Researcher: The target is an HTH araC/xylS-type domain-containing protein from Hyphomicrobiales.

Target sequence: MRAVRLPSSQAVHAVIVASLRHGDATLDSTARALKISARTLQRHLGRMGTSHSEMLAKARLHIACRLLVDSSKRLSDIAKFLGYTNASSFSRAFVRLMKVQPVIYRRQQLARKHGQARHRRPCAIDR

Starting minibinder: SMSLFEQFGVANYRYLVLDPSDDAGDRALRRELRRIMDRMDAKYPKTDETYRKYRHVFDFMFGN

Co-folded model of the target and the binder:
Amino acid sequence: MRAVRLPSSQAVHAVIVASLRHGDATLDSTARALKISARTLQRHLGRMGTSHSEMLAKARLHIACRLLVDSSKRLSDIAKFLGYTNASSFSRAFVRLMKVQPVIYRRQQLARKHGQARHRRPCAIDR
Amino acid sequence: SMSLFEQFGVANYRYLVLDPSDDAGDRALRRELRRIMDRMDAKYPKTDETYRKYRHVFDFMFGN
Repeated sequence: MRAVRLPSSQAVHAVIVASLRHGDATLDSTARALKISARTLQRHLGRMGTSHSEMLAKARLHIACRLLVDSSKRLSDIAKFLGYTNASSFSRAFVRLMKVQPVIYRRQQLARKHGQARHRRPCAIDR
Repeated sequence: SMSLFEQFGVANYRYLVLDPSDDAGDRALRRELRRIMDRMDAKYPKTDETYRKYRHVFDFMFGN
């Protein structure tokens, strides 16, 4: 038996992250994993001031920013994990949101982490 | 109570938004994520599709 319980934004985020690699982080698949209808999920996200597409973009960006700083993974491997066709598609999407190339972002953040204590923000969409 | 998948998701979100220069926080969250993953490994068969998705996320983000 399932009570109608609306998921937290963190629960929605978690499901999206788990589905990225397979290119199957759609509204329908996310709702199915959360055991609610797509319509219910869409309304719930709307009432929180967001959407599935916005949460997907944020999830991709959060993971990209973290992996660029914490790993030496190639841009192509990061792109594949996030469900992009290739590194170029990933880089264009990253630049659109962050206004900086991924390789430059990595260099800047590593310099900040290792001794350049500046007040640069690690990721612009953390709200 | 939260499922193990939800617990993983919350801890992973905290890891993703953590200031990259916080080395102690990074280590603590990685340990927490490993502990949650170990519990998933014990609870779910390797053929469980949801488990495999979360295992893949963990392996990609924290392993090689």

Modeller: All structures and outcomes here come from computed predictions, not from measurements of binding.

Researcher: The first candidate has binder loop substitutions L18Y, D19W and G63W. How does it compare?

Modeller: Predicted binding is about unchanged, so the starting design remains the template. W19 trades a salt bridge with target R112 for packing around target C65, R66 and V69. Position 18 loses its backbone hydrogen bond to target R66, and W63 only grazes the target. Gains and losses may cancel.

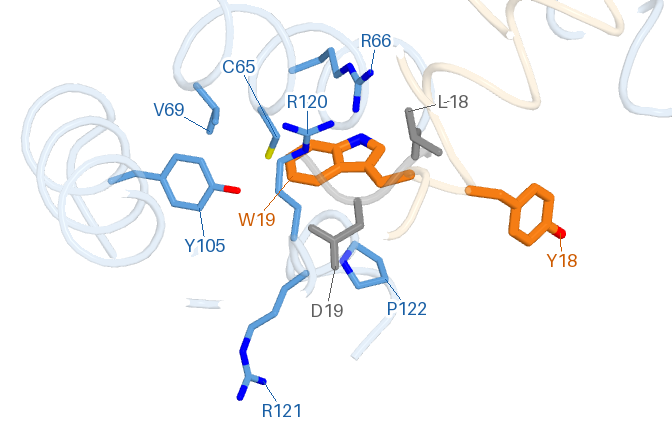
D19W and L18Y near target C65, R66 and V69, with old side chains gray, new ones orange and target residues blue. In every panel, a dashed line is a polar contact in that particular model; a bond that most other predictions lack is treated as absent in the text.

Researcher: What about G9S and Y15A, in the binder's first helix?

Modeller: They bring a large predicted loss. Y15 lies against target R66 and hydrogen-bonds to it and target D70; alanine keeps only the backbone bond. Losing the ring and hydroxyl probably outweighs S9's new contact with target A14.

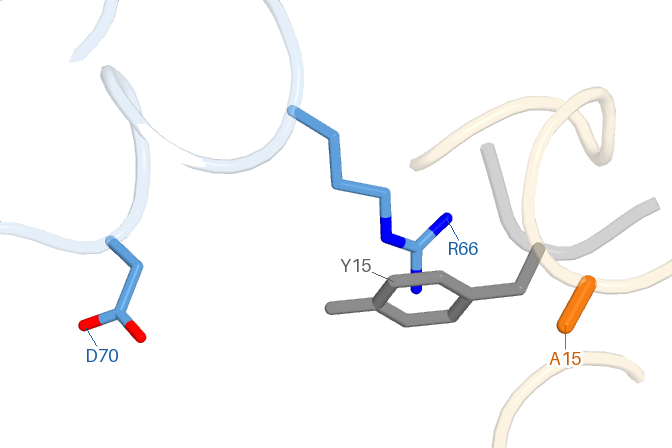
Y15A beside target R66 and D70.

Researcher: And Y54N with F60K, in the third helix?

Modeller: This candidate is predicted to bind far more weakly, with no reliable placement on the target. In the template, Y54 covers target A18, while F60 nestles among target L67, K73, D77 and F81. Polar replacements plausibly suit these largely nonpolar contacts poorly.

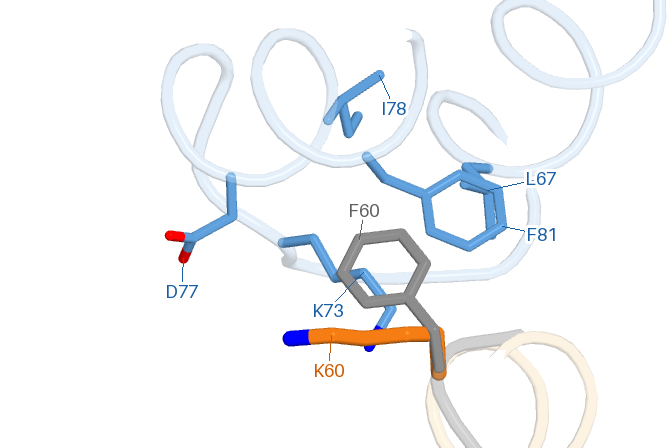
F60K, overlaid on the template's pose, near target L67, K73 and F81.

Researcher: Next is L16M in the first helix, with P20N and N64T in loops.

Modeller: These are expected to reduce affinity. L16 touches target H62, I63 and R66, whereas methionine holds only I63. N20 also gives up proline's contacts with target V69 and P122, so thinner packing at either position could be responsible.

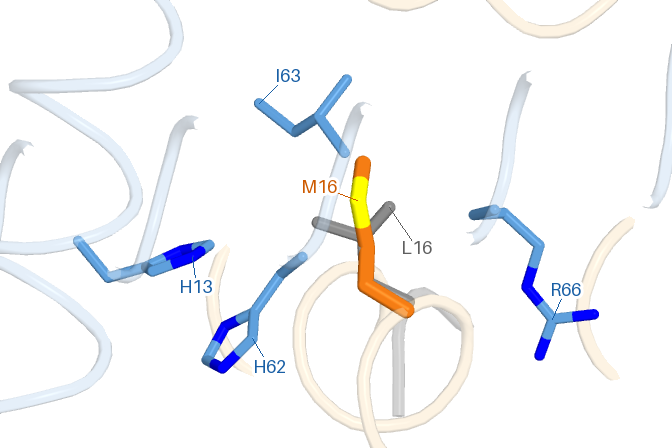
L16M beside target H62, I63 and R66.

Researcher: How do the loop substitutions P20M, S21D and N64Q fare?

Modeller: They give a predicted gain and become the template. Longer, flexible M20 reaches target C65 and R66 as well as V69. D21 replaces serine's contact with target K113 with salt bridges to target R112 and R120. Q64 makes no lasting contact, so the other two are likelier contributors.

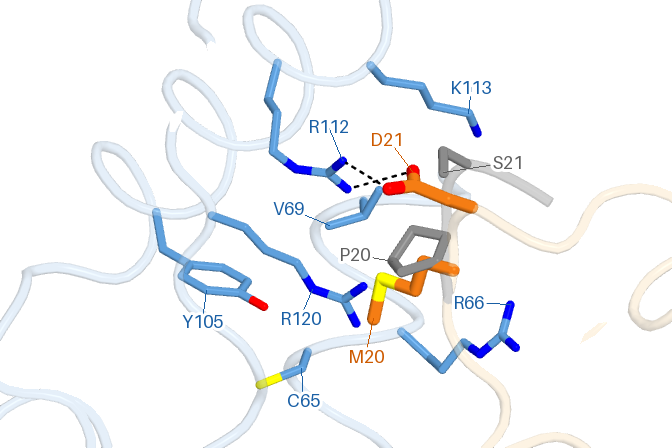
P20M and S21D with target C65, R66, V69, R112 and R120.

Researcher: What happens with Y15W in the first helix, plus K53M and F60W in the third?

Modeller: Binding is predicted to be much weaker, and the binder's position becomes uncertain. Tryptophan lacks the hydroxyl that Y15 can offer target D70, and may be too bulky for F60's site. The effect of changing K53, which rests on target A18, cannot be separated.

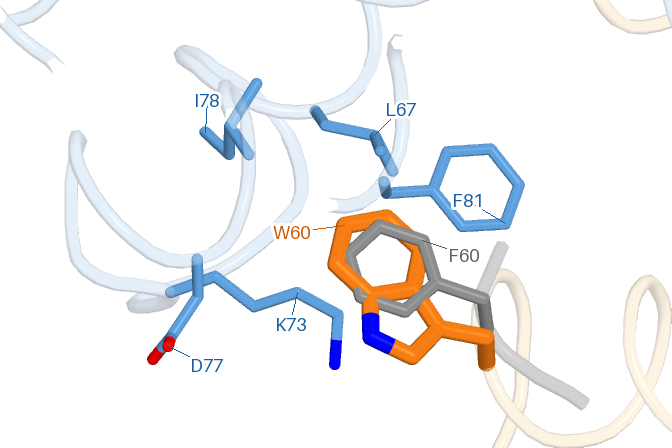
F60W among target L67, K73, D77, I78 and F81.

Researcher: Consider D19Y in the loop, D26E in the second helix and V57A in the third.

Modeller: A large predicted loss follows. Y19 forfeits a salt bridge with target R120, and A57 only skims target V17 and F81, which valine fits against. E26 retains aspartate's contacts, so I suspect the other two substitutions.

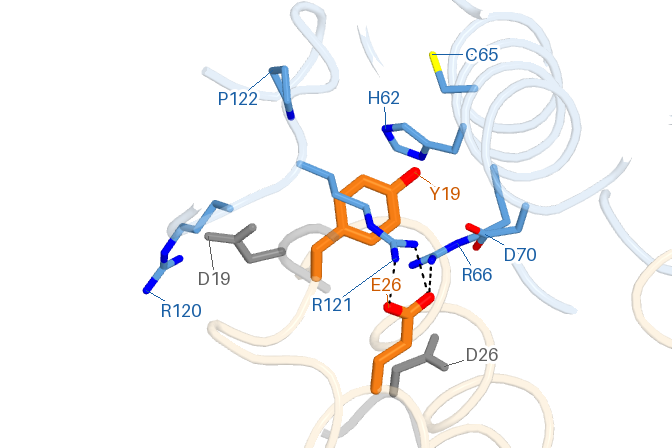
D26E and D19Y near target R66, D70 and R120.

Researcher: What about D26P with F60I?

Modeller: The pair is expected to reduce affinity sharply, and no dependable complex emerges. Proline cannot form D26's salt bridge with target R66 and may distort the second helix. Branched isoleucine may fit poorly where F60's flat ring meets target F81.

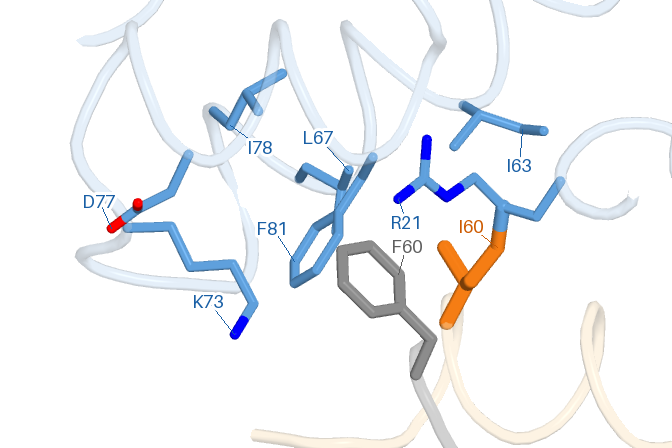
F60I near target L67, I78 and F81.

Researcher: Then V10T and Y13H in the first helix, with F60L?

Modeller: This one is predicted to bind much more weakly. H13 keeps tyrosine's contacts, but T10 lets go of target Q10. L60 still touches target L67, K73 and F81, yet loses D77 and the backbone hydrogen bond to K73. Being hydrophobic may not suffice there.

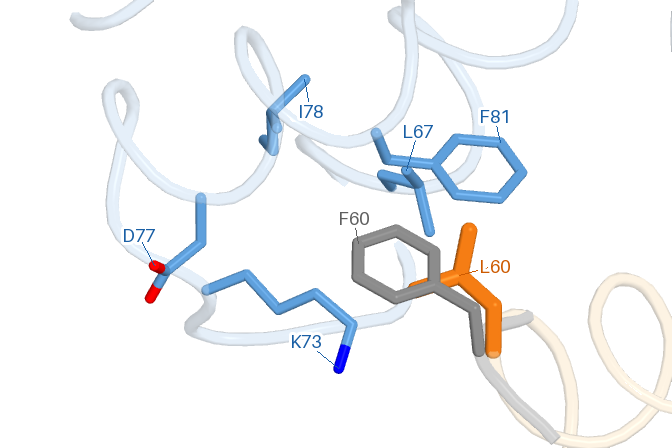
F60L among target L67, K73, D77 and F81.

Researcher: And V10Y, with H56E and F60E in the third helix?

Modeller: The predicted loss is large, with no trustworthy binding mode. In the template, V10 touches target Q10, while H56 hydrogen-bonds to target R21 and leans on F81. Glutamate might suit that arginine, but at position 60 it would bring charge to a greasy patch beside acidic target D77.

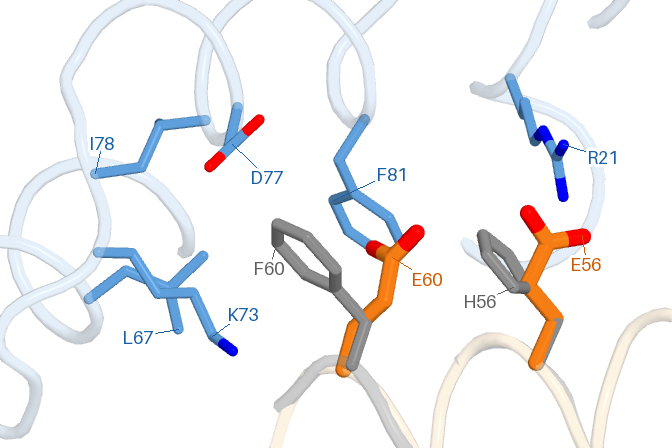
F60E and H56E, overlaid on the template's pose, near target R21, D77 and F81.

Researcher: What do V17N, D26A and F62Y do, one in each helix?

Modeller: The candidate is predicted to bind more tightly and becomes the template. A26 gives up the salt bridge with target R66, but also removes a negative charge near target D70, perhaps relieving repulsion. N17, like valine, only brushes target H62, and position 62 of the binder stays clear of the target. The contacts leave the cause unsettled.

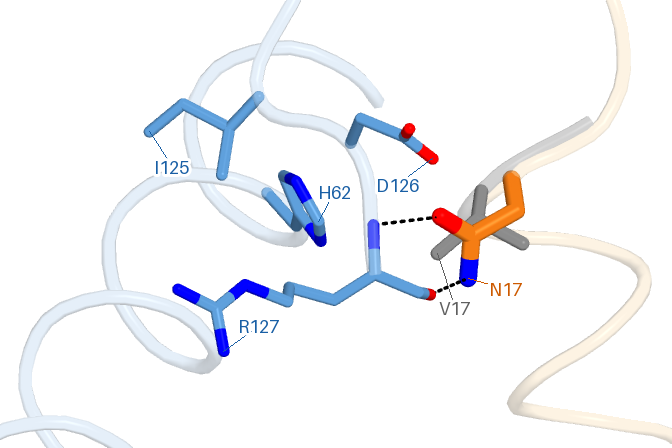
V17N near target H62, D126 and R127.

Researcher: How about Y15W, L18R and F60Q?

Modeller: They are expected to reduce affinity greatly, leaving the docking unresolved. The template uses both Y15 and L18's backbone to hold target R66. Disturbing those while putting a polar amide in F60's site may undermine separate anchors at once.

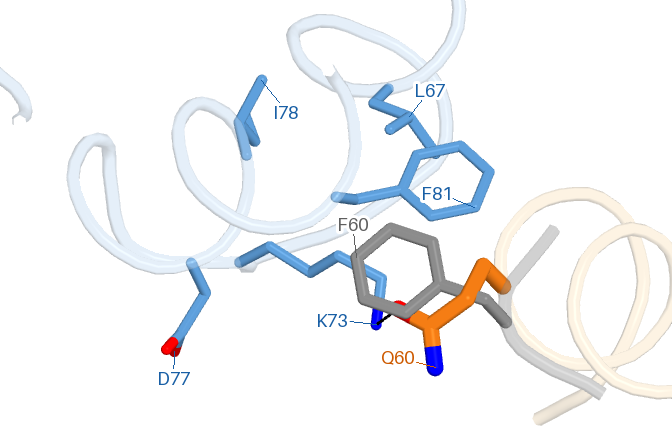
F60Q near target L67, I78 and F81.

Researcher: Next, E6W and L16D in the first helix, with F60Y.

Modeller: Predicted binding is far weaker, without a credible bound arrangement. E6 hardly reaches target A11, but aspartate replaces a leucine lying against hydrophobic target I63, probably a costly exchange. That prevents judging the extra hydroxyl at position 60 separately.

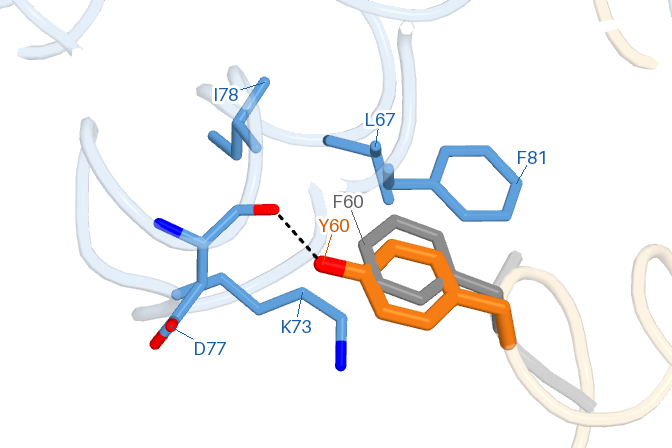
F60Y among target L67, K73, D77 and F81.

Researcher: What about E6I and N12L in the first helix, with M20F in the loop?

Modeller: Together they give a large predicted loss, despite new packing: I6 meets target L34, L12 meets target V17, and F20 adds target Q109 and P122. However, position 20 loses its backbone hydrogen bond to target K113, D21 its salt bridge to target R112, and H56 its hydrogen bond to target R21. Those polar losses may dominate.

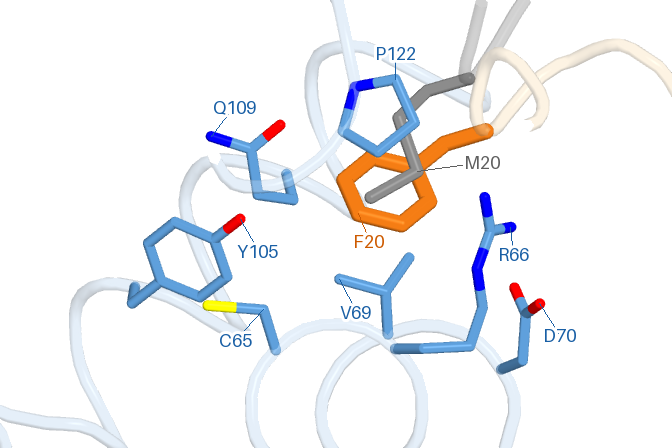
M20F near target R66, V69, Q109 and P122.

Researcher: And M20F with N17R?

Modeller: This pairing is expected to enhance affinity and becomes the template. F20 lies across target C65, R66 and V69, and L16 gains a backbone hydrogen bond to R66. R17 extends beyond target H62 toward D126, though only loosely. Phenylalanine can evidently be accommodated, so the previous loss probably involves its companion substitutions.

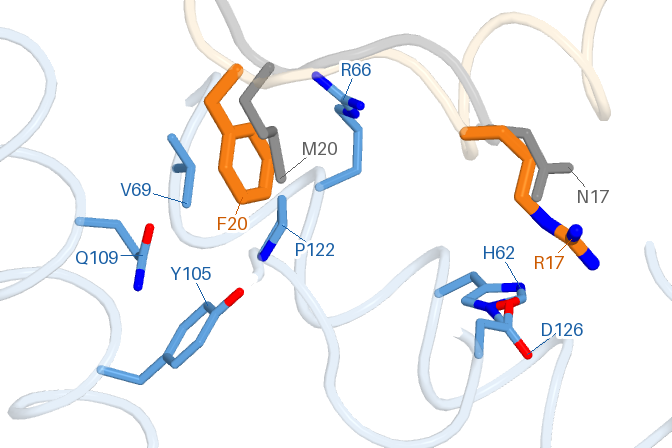
M20F and N17R near target H62, R66, V69 and D126.

Researcher: What if R17V and F20P restore the starting residues there?

Modeller: The candidate is predicted to bind more weakly. Proline only grazes the target where phenylalanine covers C65, R66 and V69, and V17 retains just a faint touch on target H62. L16's backbone bond disappears too. D21 regains its salt bridge with target R112, apparently insufficient compensation.

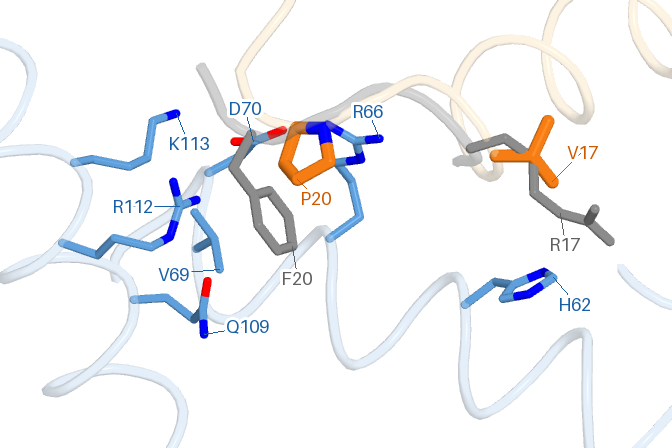
F20P and R17V near target H62, R66, V69 and R112.

Researcher: How do E6D, R17W and F60L fare?

Modeller: They bring a large predicted loss. W17 settles against target H62 and D126, but shorter D6 loses target A11. L60 loses target L67, D77 and the backbone bond to K73. As with the earlier F60L candidate, leucine seems to fill this site incompletely.

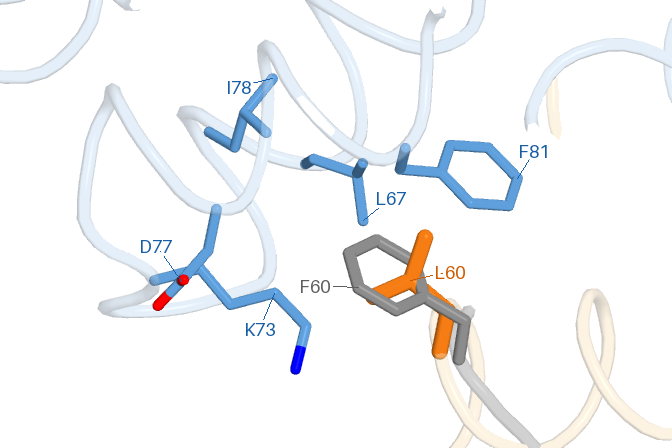
F60L near target L67, K73, D77 and F81.

Researcher: Which design comes out best overall?

Modeller: The template carrying V17R, P20F, S21D, D26A, F62Y and N64Q. It is predicted to bind far more tightly than the start, with a confidently modelled interface.

Final sequence: SMSLFEQFGVANYRYLRLDFDDDAGARALRRELRRIMDRMDAKYPKTDETYRKYRHVFDFMYGQ

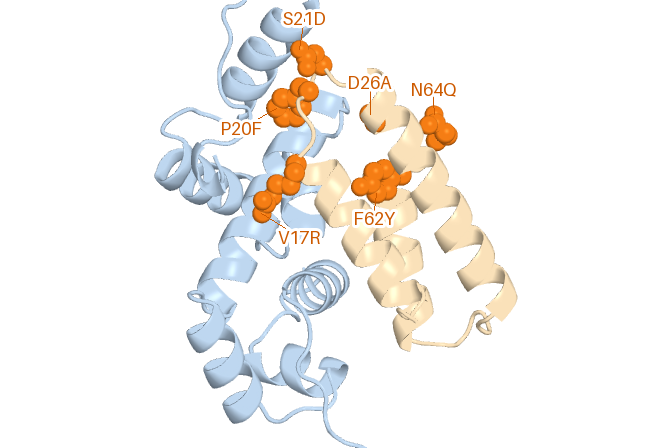
The final complex, with the target pale blue, the binder pale orange and side chains that differ from the start as orange spheres.

Researcher: What does this target want from a binder?

Modeller: The predictions favor nonpolar packing supported by hydrogen bonds. In the binder's third helix, they favor phenylalanine at 60 against target L67, K73, D77 and F81, with H56, V57 and M61 also around F81, and K53 and Y54 over target A18. Every candidate replacing F60 shows a large predicted loss, although each carries other substitutions.

Around target R66, they favor tyrosine at binder position 15, hydrogen-bonding to target D70, leucine at 16 against target I63, and backbone hydrogen bonds from positions 15, 16 and 18. A sizeable hydrophobic residue at 20 covers target C65 and V69, while aspartate at 19 pairs with nearby target arginines.

They argue against shrinking these anchors, making the hydrophobic ones polar, or adding greasy contacts at the expense of polar bonds. More tentatively, they favor leaving binder position 26, near target D70, uncharged.